# Mutating a minibinder against chloramphenicol phosphotransferase

The target was chloramphenicol phosphotransferase from Actinomycetes: MTPVRPAVDTDEPAGGSGGLIIFLNGTSSSGKSSIAAELLRILDEPSFHIPVDAFHAMRTGREIPADRLPAVLHDTWRGYHRAIAGMAAAGNQVVMDHVLSAEWRLRDCLDLFVPQDVVFVGVHCPRAELERRERERGDRPPGLAARQLAQVHAHGLYDIECDTSRADPRRCAARIKDFLADRPTPTAFQRLRTKQNPAI

The starting design was a 74-residue minibinder: MDDEGKIYPVSGSPPLDLSSISPGARVIPLDYMPSPKDPKKTVYEVLVEWDKDGKFQKRYFYVTALNLRRLLRR

Folding the sequences together gives this model.
């Protein structure tokens, strides 16, 4: 039984619905962390770069039995989404750095975040370029990033999209910053939320 | 299966030699997915962080459950 918070819209501060979540979504190797680093350098408001990998890195280093690991990872992702929501609710501006490689992760974020406060950014990298980066770096197996690509962008709707094969991270960050000055409504999260719950 | 201190990833990436990774290495499971070759088997995405000659190193691997266990126990 969860109490419902009353809606008191006249007493909310101007722009104080919470802090903004700049939600970067893309495959591994797509350039999200580089864009996030540039955003932290150029955005006017103090911002936190909060990558999902930092949450996985906080977990115990001891062996987790393989039959428990999916549940532990699931709870890590759920905790990550809730931490982002809490940071924003406290008034912090967040650059969220995530890989939505399963549909439920987006649905969890849609349930938790204030849709008006999310700037949903698609960070794209064409398959051929991802494969080139994988070959040159040697740190990722061939083919798995391409599978992520098919899943990560399947929902098909963002506020702004960047292609890191066509624009370096500085240009991508500058485009995002310029977008923040005059964001259209409804936001991508508002539109996705409506699709998820059409009677609401 | 290779018990000679090497872990062979699911992909065609070079095998991981456990002796080449410092004892203080961190092994961080990040994700899991069905194997491309056999959807009934699970492949795990793992980040391994270690020190090499005073310089911090990291590498991503996609491994089976057995090889993940070997990495975590090293």
């Amino acid at each position: 039984m969860t109490p419902v918070r009353p809606a008191v819209d006249t007493d909310e501060p101007a722009g104080g619905s919470g802090g903004l979540i700049i939600f970067l979504n893309g495959t591994s190797s797509s350039g999200k962390s580089s864009i996030a680093a540039e955003l932290l350098r150029i955005l006017d408001e103090p911002s936190f770069h909060i990558p999902v990998d930092a949450f996985h890195a906080m977990r115990t280093g001891r062996e987790i039995p393989a039959d428990r690991l999916p549940a532990v990872l699931h709870d890590t992702w759920r905790g990550y989404h809730r931490a982002i929501a809490g940071m924003a609710a406290a008034g912090n501006q967040v650059v969220m750095d995530h890989v939505l490689s399963a549909e439920w992760r987006l649905r969890d974020c849609l349930d938790l975040f204030v849709p008006q406060d999310v700037v949903f950014v698609g960070v794209h990298c064409p398959r051929a370029e991802l494969e080139r980066r994988e070959r040159e770096r040697g740190d990722r197996p061939p083919g798995l990033a391409a599978r992520q690509l098919a899943q990560v962008h399947a929902h098909g709707l963002y506020d702004i999209e960047c292609d890191t094969s066509r624009a370096d991270p500085r240009r991508c960050a500058a485009r995002i910053k310029d977008f923040l000055a005059d964001r259209p409504t409804p936001t991508a999260f508002q539109r996705l939320r409506t699709k998820q719950n059409p009677a609401i | 299966m290779d018990d000679e201190g090497k872990i062979y990833p699911v992909s065609g990436s070079p095998p991981l030699d456990l002796s080449s990774i410092s004892p203080g290495a961190r092994v961080i499971p990040l994700d899991y997915m069905p194997s491309p070759k056999d959807p009934k088997k699970t492949v795990y995405e793992v980040l391994v962080e270690w020190d090499k000659d005073g310089k911090f190193q990291k590498r991503y691997f996609y491994v089976t459950a057995l090889n993940l266990r070997r990495l975590l126990r090293r």

## The site

The binder's first strand lay across the target's Asp53, His56 and Ala57, continuing toward Leu73, Trp77 and Arg105. Its third strand met the target around Arg140 and Leu144, while its helix sat beside a target loop carrying Glu63.

All structures and binding changes here were computed rather than measured, and reflect how a structure prediction model judged each interface. Each design was built on and compared with the best one so far, called the template.

## Design 1: P29S

With P29S, the complex was predicted to form far less readily. In the binder's first strand, Pro29 had rested against target Leu69 and made a backbone hydrogen bond to target Arg59. With serine there, the model could not place the binder reliably. Proline's ring may have supplied both a nonpolar contact and a restrained backbone. The template was unchanged.

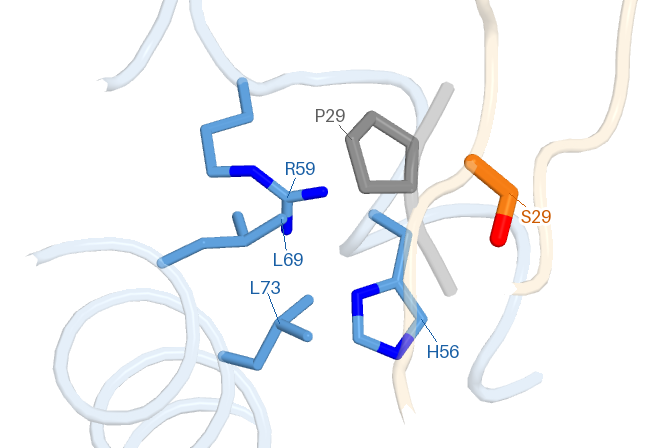
P29S laid onto the template's pose, with the old side chain gray, the new one orange, and target His56, Arg59, Leu69 and Leu73 blue. Only one of the repeated predictions is pictured each time, with dashes for its possible hydrogen bonds; a bond that most other predictions lack is treated as absent in the text.

## Design 2: Y32A and Y62F

According to the model, Y32A with Y62F likely diminished binding. The binder's first-strand Tyr32 had nestled against target Pro70, Leu73 and Trp77, whereas alanine only grazed the first two. On the third strand, Phe62 kept target Leu144 but lost tyrosine's contacts with target Arg140 and Pro141, including a hydrogen bond to the arginine. Binder Arg69 also lost its salt bridge to target Glu63. Either mutation could have been responsible, and neither was kept.

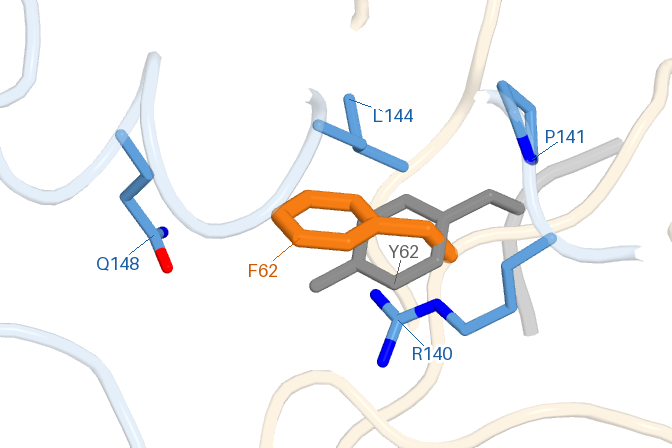
Y62F beside target Arg140, Pro141, Leu144 and Gln148.

## Design 3: Y32F

The predicted effect of Y32F on binding was neutral. Phenylalanine lay against target Pro70, Leu73 and Trp77 just as tyrosine had, suggesting that this nonpolar patch had more use for the ring than for its hydroxyl. The template kept Tyr32.

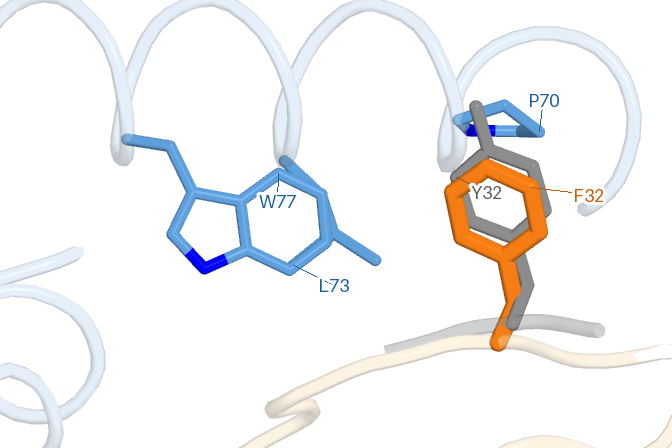
Y32F beside target Pro70, Leu73 and Trp77.

## Design 4: S11D and L30E

For S11D with L30E, the model's call was better binding. In a binder loop, Ser11 had only brushed target Pro141 and Pro142, while Asp11 made a backbone hydrogen bond to target Arg133. On the first strand, Glu30 preserved leucine's packing and backbone hydrogen bond with target His56, but brought a negative charge close to target Asp53.

Elsewhere, binder Pro9 and Glu45 gained hydrogen bonds to target Arg140 and Gln148, respectively. Binder Tyr60 met target Ser28, and binder Tyr62 left target Pro141. The gains may have outweighed the charge repulsion, though this design alone could not separate the mutations. Both entered the template.

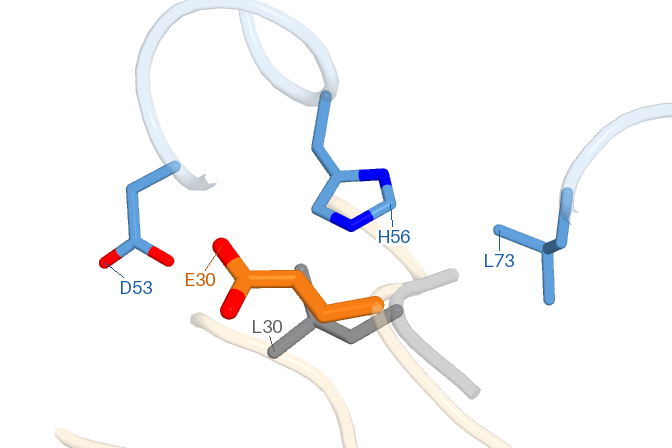
L30E beside target Asp53, His56 and Leu73.

## Design 5: G12H

The G12H change hurt predicted binding. In the binder's loop, Gly12 had skimmed target Arg133, Arg137 and Arg140. Histidine found no lasting partner, although binder Tyr44 gained a hydrogen bond to the backbone of target Ala66. The loop may have depended on glycine's small size or flexibility, and the template retained it.

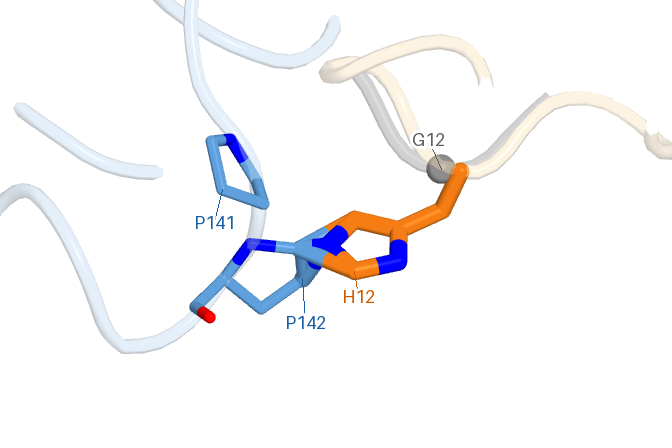
G12H near target Pro141 and Pro142, with the old binder laid onto the new pose.

## Design 6: I28R

With I28R, the complex was expected to form less readily. Arginine still lay against target His56 and Ala57, as the first-strand isoleucine had. However, hydrogen bonds disappeared between binder Arg26 and the backbone of target Ala57, and between binder Tyr60 and target Asp53. A long, charged side chain may have unsettled neighbours that compact isoleucine accommodated. The mutation was dropped.

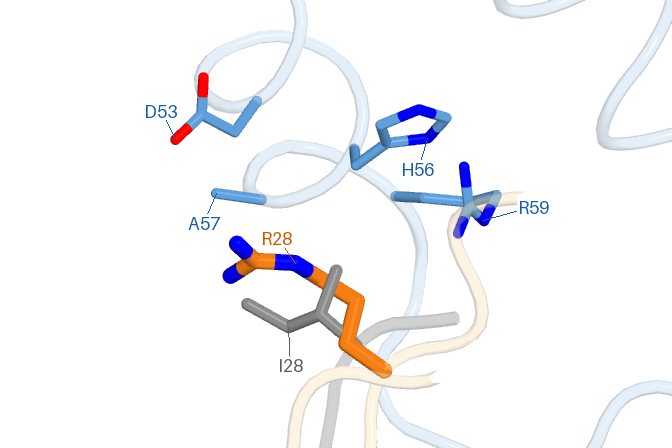
I28R beside target Asp53, His56, Ala57 and Arg59.

## Design 7: G12Q

From what the model said, G12Q likely diminished binding by a wide margin. Glutamine lost glycine's glancing contacts and made no stable ones of its own. The pose shifted, separating binder Tyr8 and Pro9 from target Arg140, and binder Asp11 from target Arg133. New contacts from binder Tyr44 and Tyr62 to target Ala66 and Pro141 evidently did not compensate. Like histidine, glutamine may have distorted a loop suited to glycine, so Gly12 stayed.

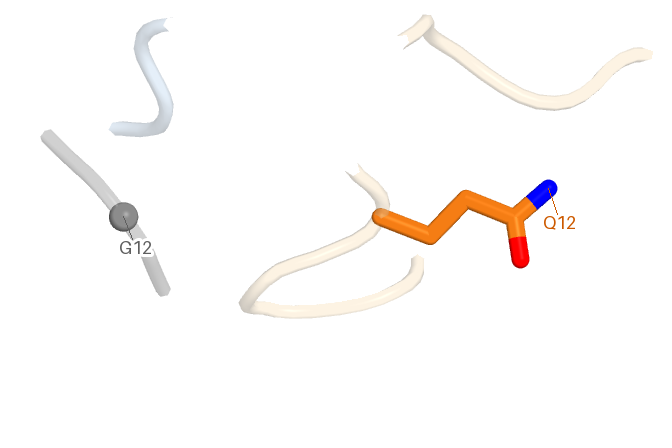
G12Q with the old binder laid onto the new pose and no target residue close enough to draw.

## Design 8: R26L and I28N

The computed effect of R26L with I28N was strongly negative. Binder Arg26 had hydrogen-bonded to the backbone of target Ala57, while binder Ile28 covered that alanine and target His56. The variant had no dependable placement from which to read new contacts. Losing a hydrogen bond donor, a nonpolar contact or both could have dislodged the first strand. Neither mutation was kept.

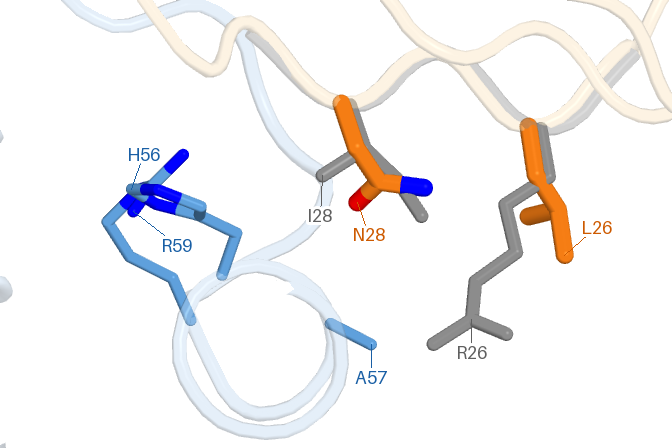
R26L and I28N laid onto the template's pose, beside target His56, Ala57 and Arg59.

## Design 9: I28Y

For I28Y, the prediction was far worse binding. Isoleucine had fitted against target His56 and Ala57, but with tyrosine the model found no convincing arrangement of the complex. Together with the arginine and asparagine variants, this suggested a preference for a moderately sized, nonpolar side chain. The template kept Ile28.

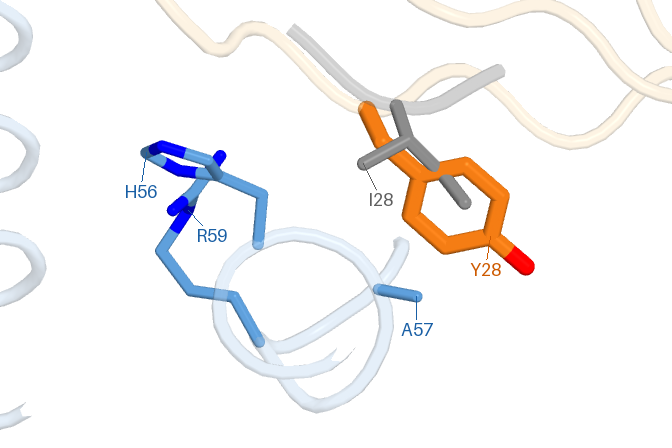
I28Y with target His56, Ala57 and Arg59.

## Design 10: Y60H

The Y60H change was neutral for modelled binding. On the binder's third strand, histidine maintained tyrosine's contact with target Ser28 but gave up its hydrogen bond to target Asp53. That bond therefore seemed to contribute little. Tyr60 remained in the template.

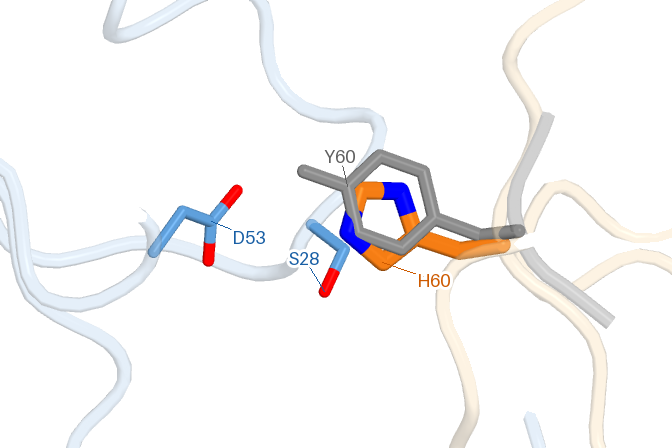
Y60H beside target Ser28 and Asp53.

## Design 11: E30L

With E30L, the complex was predicted to form more readily. Restoring leucine replaced the like-charge encounter at target Asp53 with packing, while preserving the backbone hydrogen bond and contact with target His56. Binder Tyr62 also reached target Ala145. Relief of repulsion was the likely benefit, and this became the template.

Only S11D now distinguished it from the start, pointing to that mutation as the helpful half of design 4. The contacts left the reason unclear, since the backbone hydrogen bonds gained there by binder Pro9 and Asp11 vanished here.

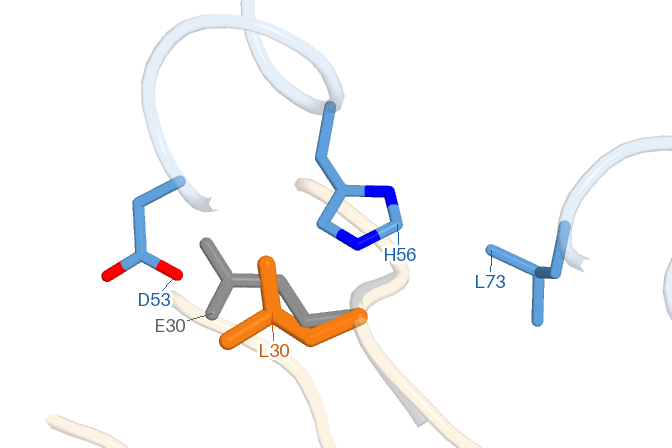
E30L beside target Asp53, His56 and Leu73.

## Design 12: L72W

According to the model, L72W likely enhanced binding. On the binder's helix, Leu72 had leaned only on target Glu63. Tryptophan spread across target Arg62, Glu63, Ile64 and Leu69 and hydrogen-bonded to the backbone of target Gly61. Binder Pro29 also gained contact with target Leu73. The indole ring offers both a broad face and an NH donor, which probably suited this target loop. Trp72 joined the template.

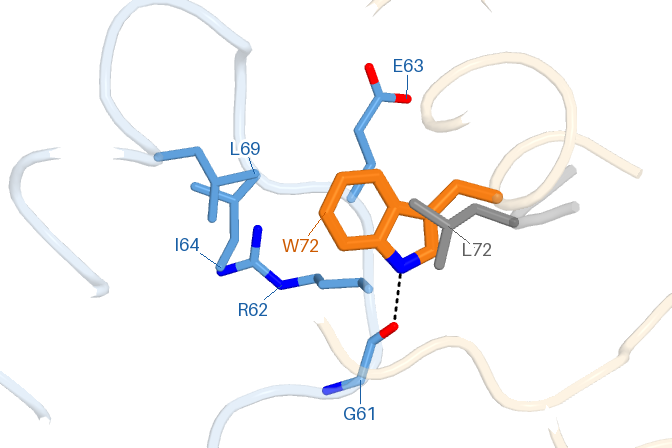
L72W beside target Gly61, Arg62, Glu63, Ile64 and Leu69.

## Design 13: R69K

The predicted effect of R69K was neutral. Arg69, on the binder's helix, had rested against target Glu63, which lysine scarcely reached. The contact appeared dispensable, at least with the positive charge preserved. The template was unchanged.

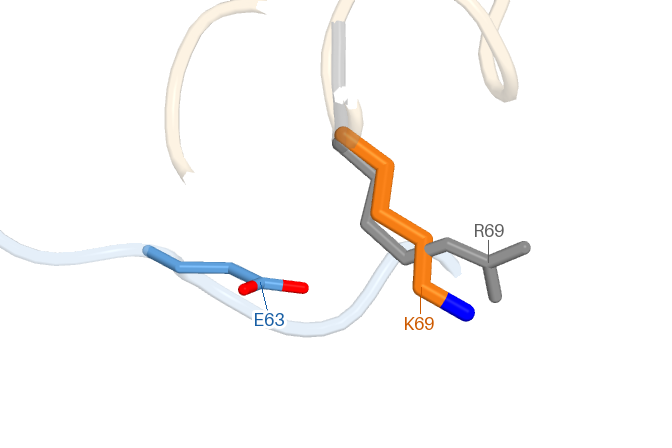
R69K near target Glu63.

## Design 14: P14T

For P14T, the model's call was no real difference. Pro14 sat in a binder loop without a consistent target partner, and threonine only brushed target Arg137. The position seemed peripheral to the interface, and proline stayed.

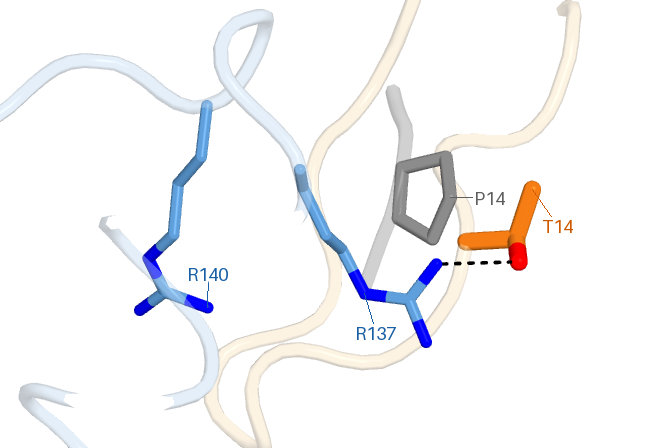
P14T near target Arg137 and Arg140.

## Design 15: E45K

The E45K change helped predicted binding. On the binder's second strand, Glu45 had hydrogen-bonded to target Ser28 and Gln148, while lysine made only faint contact with either. Target Gln148 instead gained a hydrogen bond with binder Asp31 and packing with binder Met33. Binder Tyr62 added a hydrogen bond to the backbone of target Ala145, though binder Tyr8 left target Pro141. The benefit may have been indirect, with glutamate's removal freeing the target glutamine for other partners. Lys45 was kept.

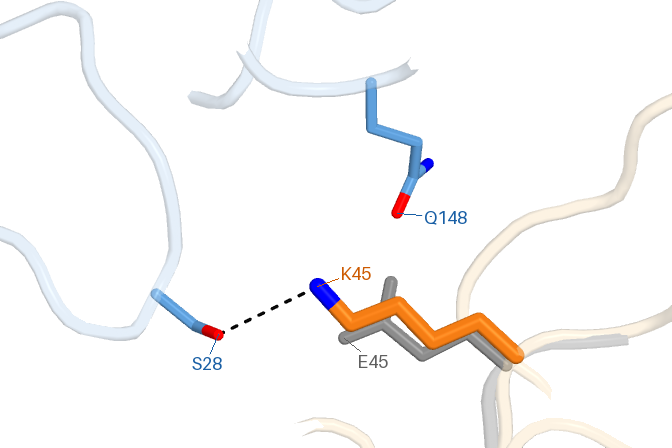
E45K near target Ser28 and Gln148.

## The best design: S11D, E45K and L72W

Design 15 ranked highest, with a confidently modelled interface and far better predicted binding than the start.

Its sequence was: MDDEGKIYPVDGSPPLDLSSISPGARVIPLDYMPSPKDPKKTVYKVLVEWDKDGKFQKRYFYVTALNLRRLWRR

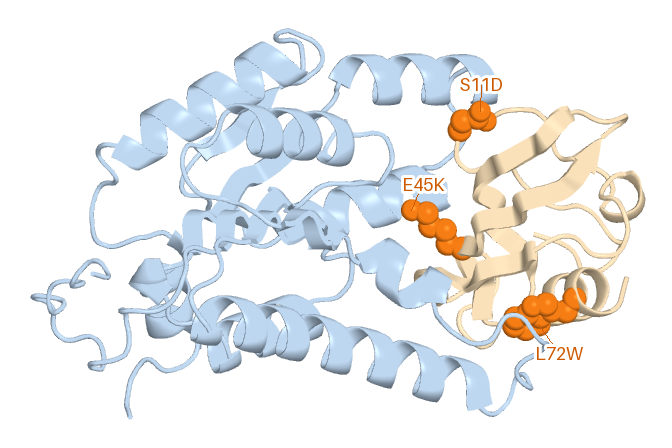
The whole complex, with the target pale blue, the binder pale orange and the side chains that differ from the start as orange spheres.

## What this target wants

The predictions favored an interface built around the binder's first strand. That meant compact, nonpolar Ile28 against target His56 and Ala57, rigid Pro29 against target Leu69 and Leu73, and uncharged Leu30 beside target Asp53. Binder position 32 accepted either tyrosine or phenylalanine against target Pro70, Leu73 and Trp77. Binder Asp31 formed a salt bridge with target Arg105, although it was never varied.

Around that strand, the model preferred tryptophan at binder position 72 to cover the target's Gly61 to Ile64 loop, lysine over glutamate at 45, and aspartate followed by glycine at 11 and 12. Binder Arg26 and Tyr62 made hydrogen bonds to the target's backbone, but neither was tested alone. Binder positions 14, 60 and 69 tolerated the substitutions tried.

The predictions argued against serine at binder position 29, long or bulky side chains at 28, a negative charge at 30, and histidine or glutamine at 12.